# Side-chain choices in a minibinder for a phage XkdN-like protein

The target is the phage XkdN-like protein from Eubacteriales.

Target sequence: MDKSLMQFLHPDRKPNATFRLNSFGDAEFEMRVLTADEMAQMSVEVQTKGLKGLEALYPTIAASLVRPNLRSAELLDALSEREGRKILSPTDALKSMFTAGEIGALLSIYNEHADVTVDFGKKVEEAKN

Starting binder: SRKLTMDELLEKMFNIVGEYASMEGIFNFVVNVMKEKPVDDLPDEMSEEEKKEVKELYEEYKKLRKENS

Structure prediction before any mutation:
Amino acid sequence: MDKSLMQFLHPDRKPNATFRLNSFGDAEFEMRVLTADEMAQMSVEVQTKGLKGLEALYPTIAASLVRPNLRSAELLDALSEREGRKILSPTDALKSMFTAGEIGALLSIYNEHADVTVDFGKKVEEAKN
Amino acid sequence: SRKLTMDELLEKMFNIVGEYASMEGIFNFVVNVMKEKPVDDLPDEMSEEEKKEVKELYEEYKKLRKENS
Repeated sequence: MDKSLMQFLHPDRKPNATFRLNSFGDAEFEMRVLTADEMAQMSVEVQTKGLKGLEALYPTIAASLVRPNLRSAELLDALSEREGRKILSPTDALKSMFTAGEIGALLSIYNEHADVTVDFGKKVEEAKN
Repeated sequence: SRKLTMDELLEKMFNIVGEYASMEGIFNFVVNVMKEKPVDDLPDEMSEEEKKEVKELYEEYKKLRKENS
């Protein structure tokens, strides 16, 4: 198989981001970058549910979090017990777990982690300087 | 009785801008606010009164953030 084809099929991307938030002590967050298909699905969800303001960002944040896993039955059950009501969706879990400031922080981390570096032949440009 | 918390200020700003901005637009706005960058590119569809309100909320947010740092 052509090496170039293998590189296009199996890109070497950054590992998931890991970080902590002050309010969660030693708990380590893990966040992944969504694919273009996933981002399109999040956009459709925002439109079909009529999500506005900060809530328009919840599907993206919830999908990007590997840890905490907002799809986990164990987590959702624990949140439901804590809140005294049924918390059944990742976006409802997100709303119950985090402040607006923490949501903003998660988005900022996602944005920085998803950023892509492009090399437009910098070797040639550096040689000219 | 009426002083907004940092979270209430953020929610209010995000909801006002989110009424007009695309998903990408509100995403970028949130990121800029959290990084304390200028918020000069508010949606054209917003009234001048709404733009002024968002900028005032942002200044109050930055003030409270500094006090809590």

Every structure and outcome here comes from a computed prediction rather than an experiment.

## Variant 1

Q: Is D7I+L10V deleterious to binding?

A: Yes, severely so in the prediction. In the starting binder's first helix, Asp7 hydrogen-bonds to the backbone of target Gly101, and Leu10 rests against target Ala100. Isoleucine's side chain cannot make that bond and valine is shorter, which may explain why no reliable binding arrangement emerges.

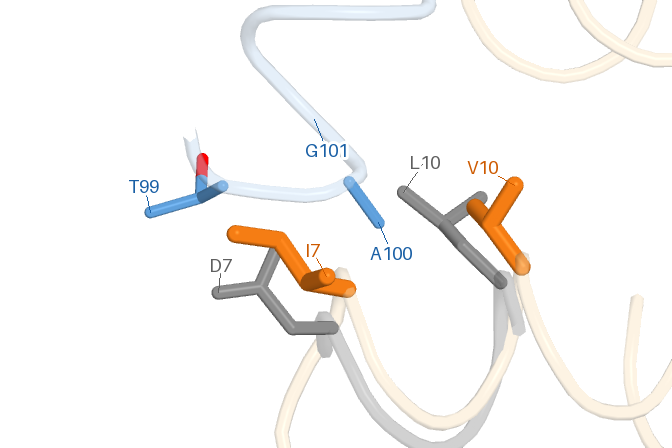
D7I+L10V overlaid on the earlier pose, with old side chains gray, new ones orange, and target Thr99, Ala100 and Gly101 blue. Here and below, any dashes link polar atoms that lie close in one sampled model; a bond that most other predictions lack is treated as absent in the text.

## Variant 2

Q: Is D7A+L10I expected to increase affinity?

A: No; a large decrease is expected, and the binder's placement is uncertain. Isoleucine keeps leucine's size but branches closer to the backbone, while alanine removes the polar group facing target Gly101. Either could matter.

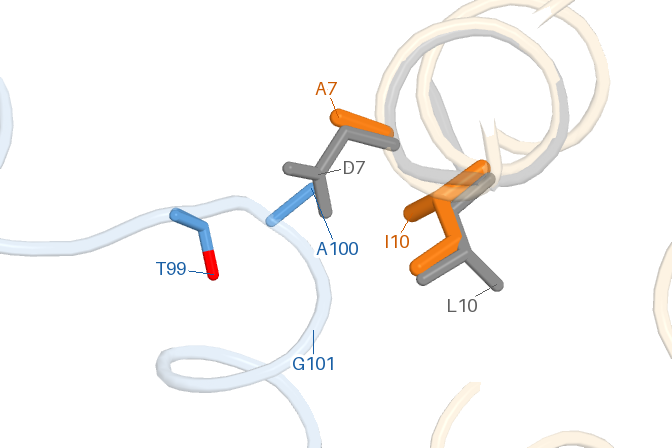
D7A+L10I overlaid on the earlier pose, beside target Ala100 and Gly101.

## Variant 3

Q: Should E11A+F14H go into affinity maturation?

A: No; it is predicted to undermine binding badly, leaving no dependable complex. Binder Glu11 only grazes target Ala100, whereas Phe14 lies against target Leu54. The more polar histidine may suit that leucine poorly.

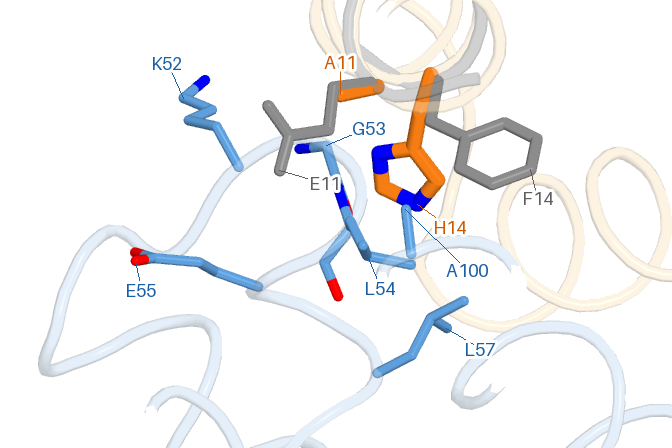
E11A+F14H overlaid on the earlier pose, near target Leu54 and Ala100.

## Variant 4

Q: Would dropping M23E+F27I mean missing a better binder?

A: No, drop it; predicted binding declines. Binder position 23 trades target Met42, Ser43 and Val46 for Leu57. Ile27 keeps the old ring's contacts with target Leu57, Leu107 and Asn111 but loses Tyr110. A charge beside nonpolar residues and a smaller side chain at 27 are both plausible costs.

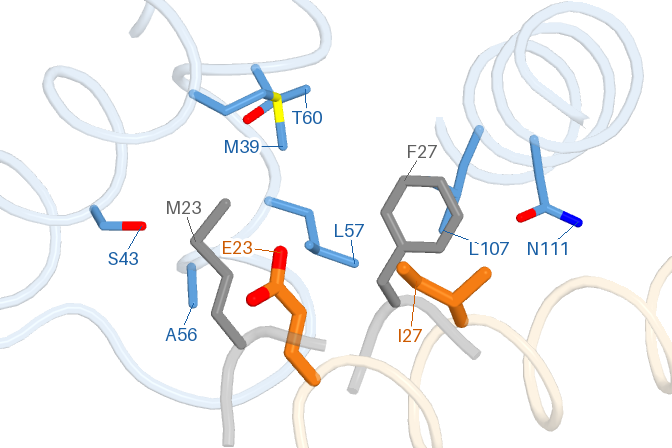
M23E+F27I with target Ser43, Leu57, Leu107 and Asn111.

## Variant 5

Q: Would F14M+K35Q strengthen the binder's grip?

A: No, the modelled grip weakens sharply, with no trustworthy placement. Binder Lys35 only brushes target Ser108 and Asn111 beforehand. Methionine keeps position 14 hydrophobic, so the ring's shape may matter against target Leu54, though neither substitution is tested alone.

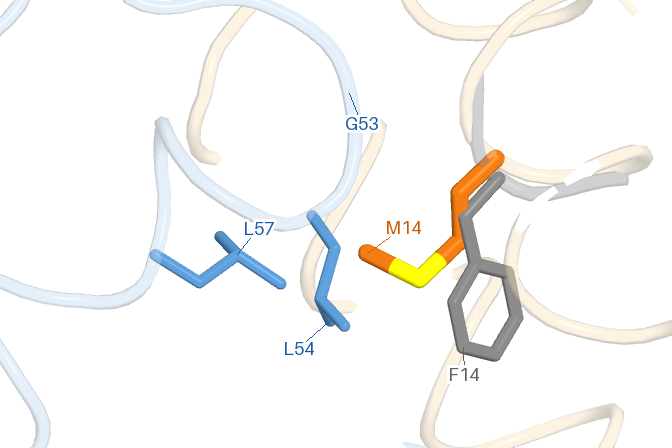
F14M overlaid on the earlier pose, near target Gly53, Leu54 and Leu57.

## Variant 6

Q: Is binding better after I26M+D41N, or not?

A: Better, by prediction, and this becomes the running best. In the binder's second helix, Ile26 touches only target Leu57; the longer, flexible methionine also reaches Gly53 and Leu54. Binder Gly18 gains a backbone-to-backbone hydrogen bond with target Gly53, although binder Met23 and Val30 lose some packing. Loop position 41 makes no lasting contact either way, so Met26 is the likelier contributor, though unproven.

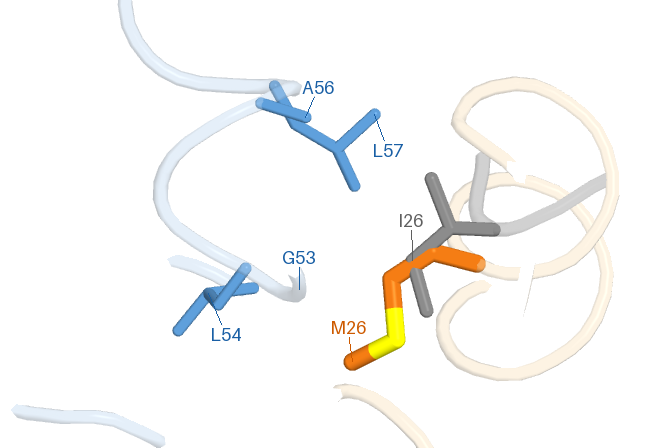
I26M with target Gly53, Leu54, Ala56 and Leu57.

## Variant 7

Q: Is F27E+K35S deleterious to binding?

A: Yes, it is computed to be deleterious. Binder Glu27 still meets target Leu57 and Leu107 and hydrogen-bonds to Asn111, but loses the ring's packing against Tyr110 and Asn111. Ser35 forfeits the salt bridge that Lys35 makes with target Glu112 in the running best. The new bond apparently cannot offset these losses.

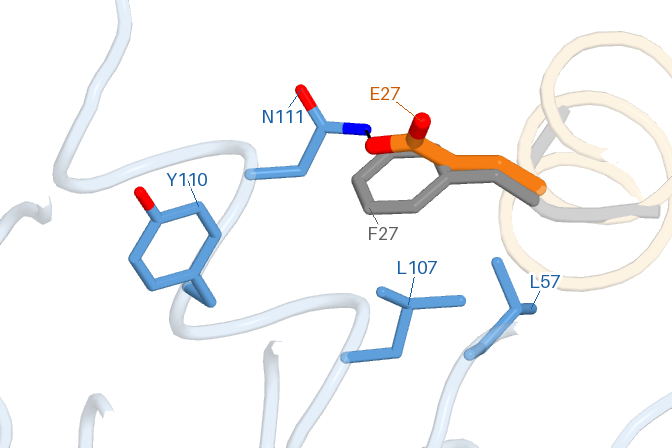
F27E with target Leu57, Leu107, Tyr110 and Asn111.

## Variant 8

Q: Is L10E+F14W expected to raise affinity?

A: No; a steep fall is expected, without a credible docked structure. Binder Leu10 and Phe14 both touch target Ala100 beforehand, and Phe14 also meets target Leu54. This nonpolar patch may resist the charge, the larger ring or both.

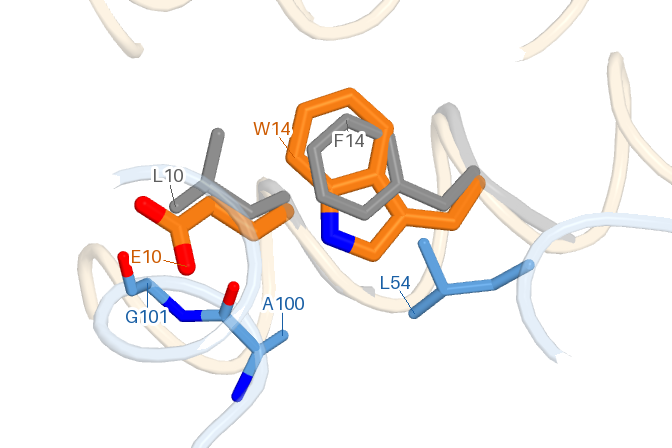
L10E+F14W overlaid on the earlier pose, near target Leu54, Ala100 and Gly101.

## Variant 9

Q: Does F14K+G18N belong in affinity maturation?

A: No; predicted binding suffers greatly and the complex is unresolved. Lysine puts a charge where binder Phe14 meets target Leu54 and Ala100. Asparagine may crowd the close backbone approach of binder Gly18 to target Gly53.

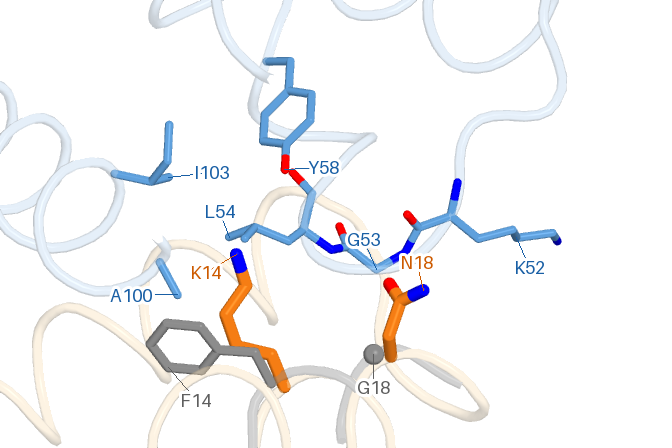
F14K+G18N overlaid on the earlier pose, near target Gly53, Leu54 and Ala100.

## Variant 10

Q: Would leaving out N15A+F27Y mean missing a better binder?

A: Yes, keep it; it is predicted to bind better and becomes the running best. Binder Tyr27 retains ring packing against target Leu107 and Asn111 and adds a hydrogen bond to Asn111, while contacts with Leu57 and Tyr110 lapse. A ring with a hydroxyl plausibly suits this partly polar patch. Binder position 15 makes no lasting contact, but alanine could help by stabilizing the helix.

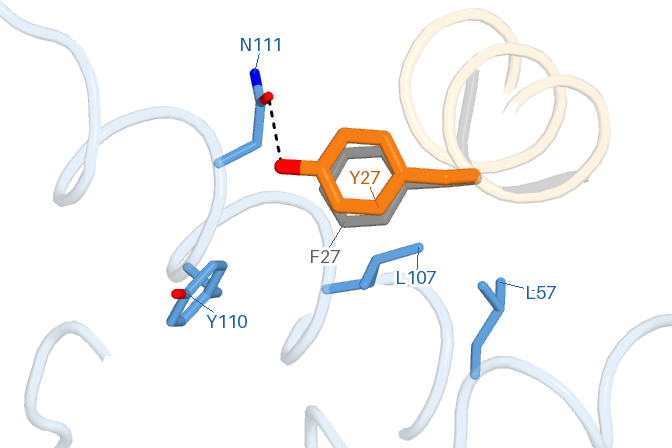
F27Y with target Leu57, Leu107, Tyr110 and Asn111.

## Variant 11

Q: Would M26H+Y27F tighten the grip?

A: No, the predicted grip is far weaker and the placement unreliable. Phenylalanine lacks the hydroxyl for bonding to target Asn111, and histidine replaces the methionine lying across target Gly53, Leu54 and Leu57. Earlier designs tolerate Phe27, so suspicion falls more on His26.

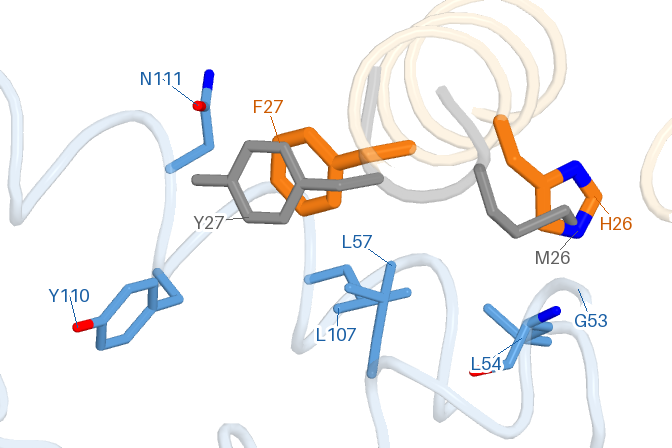
M26H+Y27F with target Gly53, Leu54, Leu57 and Asn111.

## Variant 12

Q: Is binding better after D7R+L10F, or not?

A: Not better; it is modelled as much worse, with no convincing fit. Both new side chains are bulkier and may crowd the spot where binder Asp7 bonds to target Gly101 and Leu10 meets target Ala100.

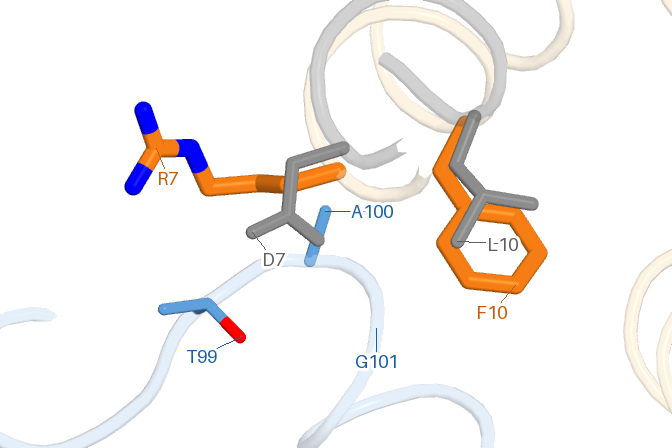
D7R+L10F overlaid on the earlier pose, beside target Ala100 and Gly101.

## Variant 13

Q: Is M23H+Y27V deleterious to binding?

A: Yes, the predicted harm is large. Binder Met23 sits against target Val46 and Ala56, whereas histidine only skims Ala56 and Leu57. Val27 touches target Leu57 but gives up Leu107 and Asn111, hydrogen bond included, probably because it is too short.

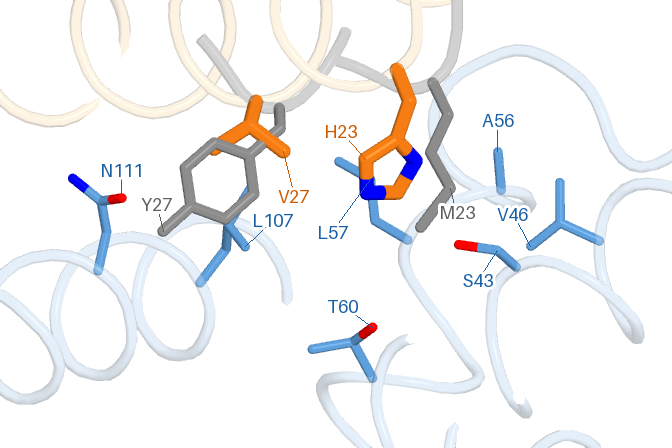
M23H+Y27V with target Val46, Ala56, Leu57, Leu107 and Asn111.

## Variant 14

Q: Is E11F+M26T expected to increase affinity?

A: No; a large drop is expected. Binder position 11 contacts target Ala100 before and after. Thr26 keeps target Leu57 but loses Gly53 and Leu54, echoing the original isoleucine and suggesting that reach matters here.

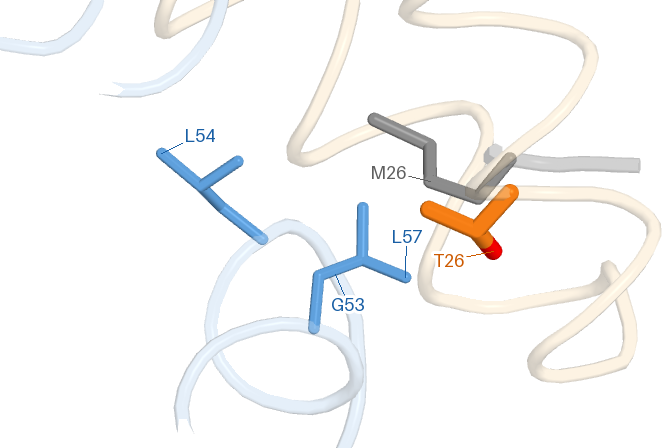
M26T with target Gly53, Leu54 and Leu57.

## Variant 15

Q: Should M26W+Y27W go into affinity maturation?

A: No; computed binding deteriorates greatly, and the new contacts cannot be trusted. Adjacent tryptophans may be too bulky for the spaces binder Met26 fills by target Leu54 and Tyr27 fills by target Leu107 and Asn111.

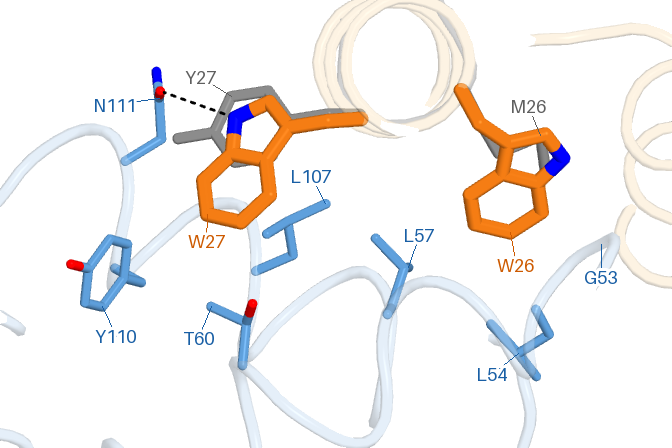
M26W+Y27W with target Leu54, Leu57, Leu107 and Asn111.

## Variant 16

Q: Would dropping G18L+M26W mean missing a better binder?

A: No, drop it; predicted binding declines steeply, with no settled arrangement. Binder Gly18 lightly touches target Gly53 in the running best, and Met26 rests on that same residue. Enlarging both could push the binder off this loop.

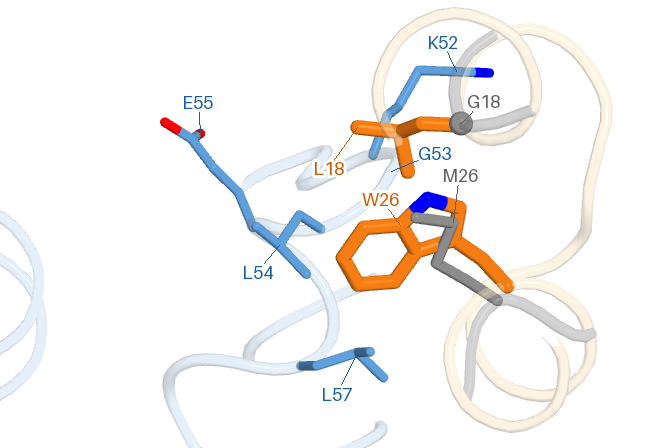
G18L+M26W overlaid on the earlier pose, near target Gly53, Leu54 and Leu57.

## Variant 17

Q: Would D7N+M23V strengthen the grip?

A: Yes, it strengthens modelled binding and becomes the running best. Binder Asn7 hydrogen-bonds to the backbone of target Ala100 as well as Gly101, perhaps because its amide can both donate and accept. Val23 keeps target Ala56 but releases Val46, and binder Leu10 and Glu11 lose their packing against target Ala100. Each substitution's share of the gain is unknown.

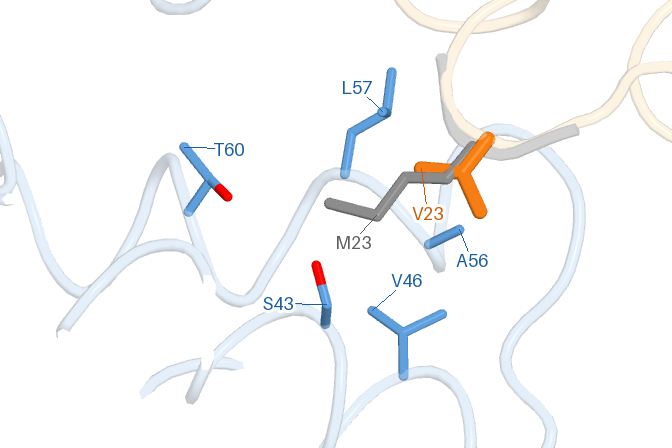
M23V with target Val46, Ala56 and Leu57.

## What this target wants from a binder

The overall best carries D7N+N15A+M23V+I26M+F27Y+D41N. It is predicted to bind far better than the start, with a confidently modelled interface.

Final binder: SRKLTMNELLEKMFAIVGEYASVEGMYNFVVNVMKEKPVDNLPDEMSEEEKKEVKELYEEYKKLRKENS

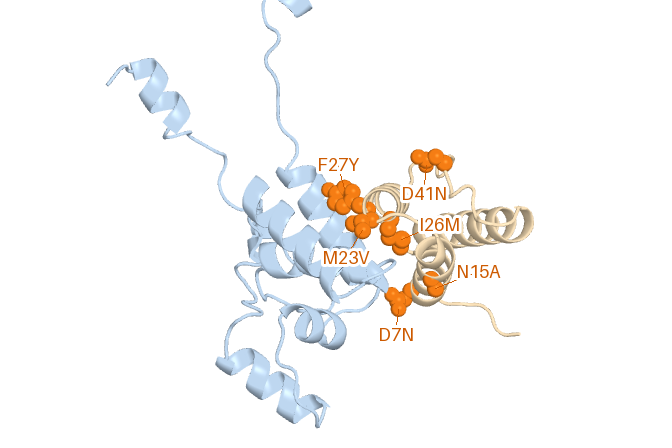
The final complex, with the target pale blue, the binder pale orange and side chains that differ from the start as orange spheres.

On the binder's first helix, the predictions favor a compact hydrogen-bonding residue at 7 for the backbone of target Ala100 and Gly101, phenylalanine at 14 against target Leu54 and Ala100, and glycine at 18.

On the second helix, they favor a nonpolar residue at 23 by target Ala56, and flexible methionine at 26 across target Gly53, Leu54 and Leu57. Tyrosine suits 27, where it finally touches target Leu57 and Leu107 and bonds to Asn111. Binder Val30, Val31 and Met34, never varied, complete the packing around target Gly104, Leu107 and Asn111.

The predictions disfavor replacing binder Leu10 or Phe14, enlarging Gly18, putting glutamate or histidine at 23, placing short or ring-bearing residues at 26, and removing or greatly enlarging the ring at 27. Because all substitutions come in pairs, these single-position preferences remain inferences.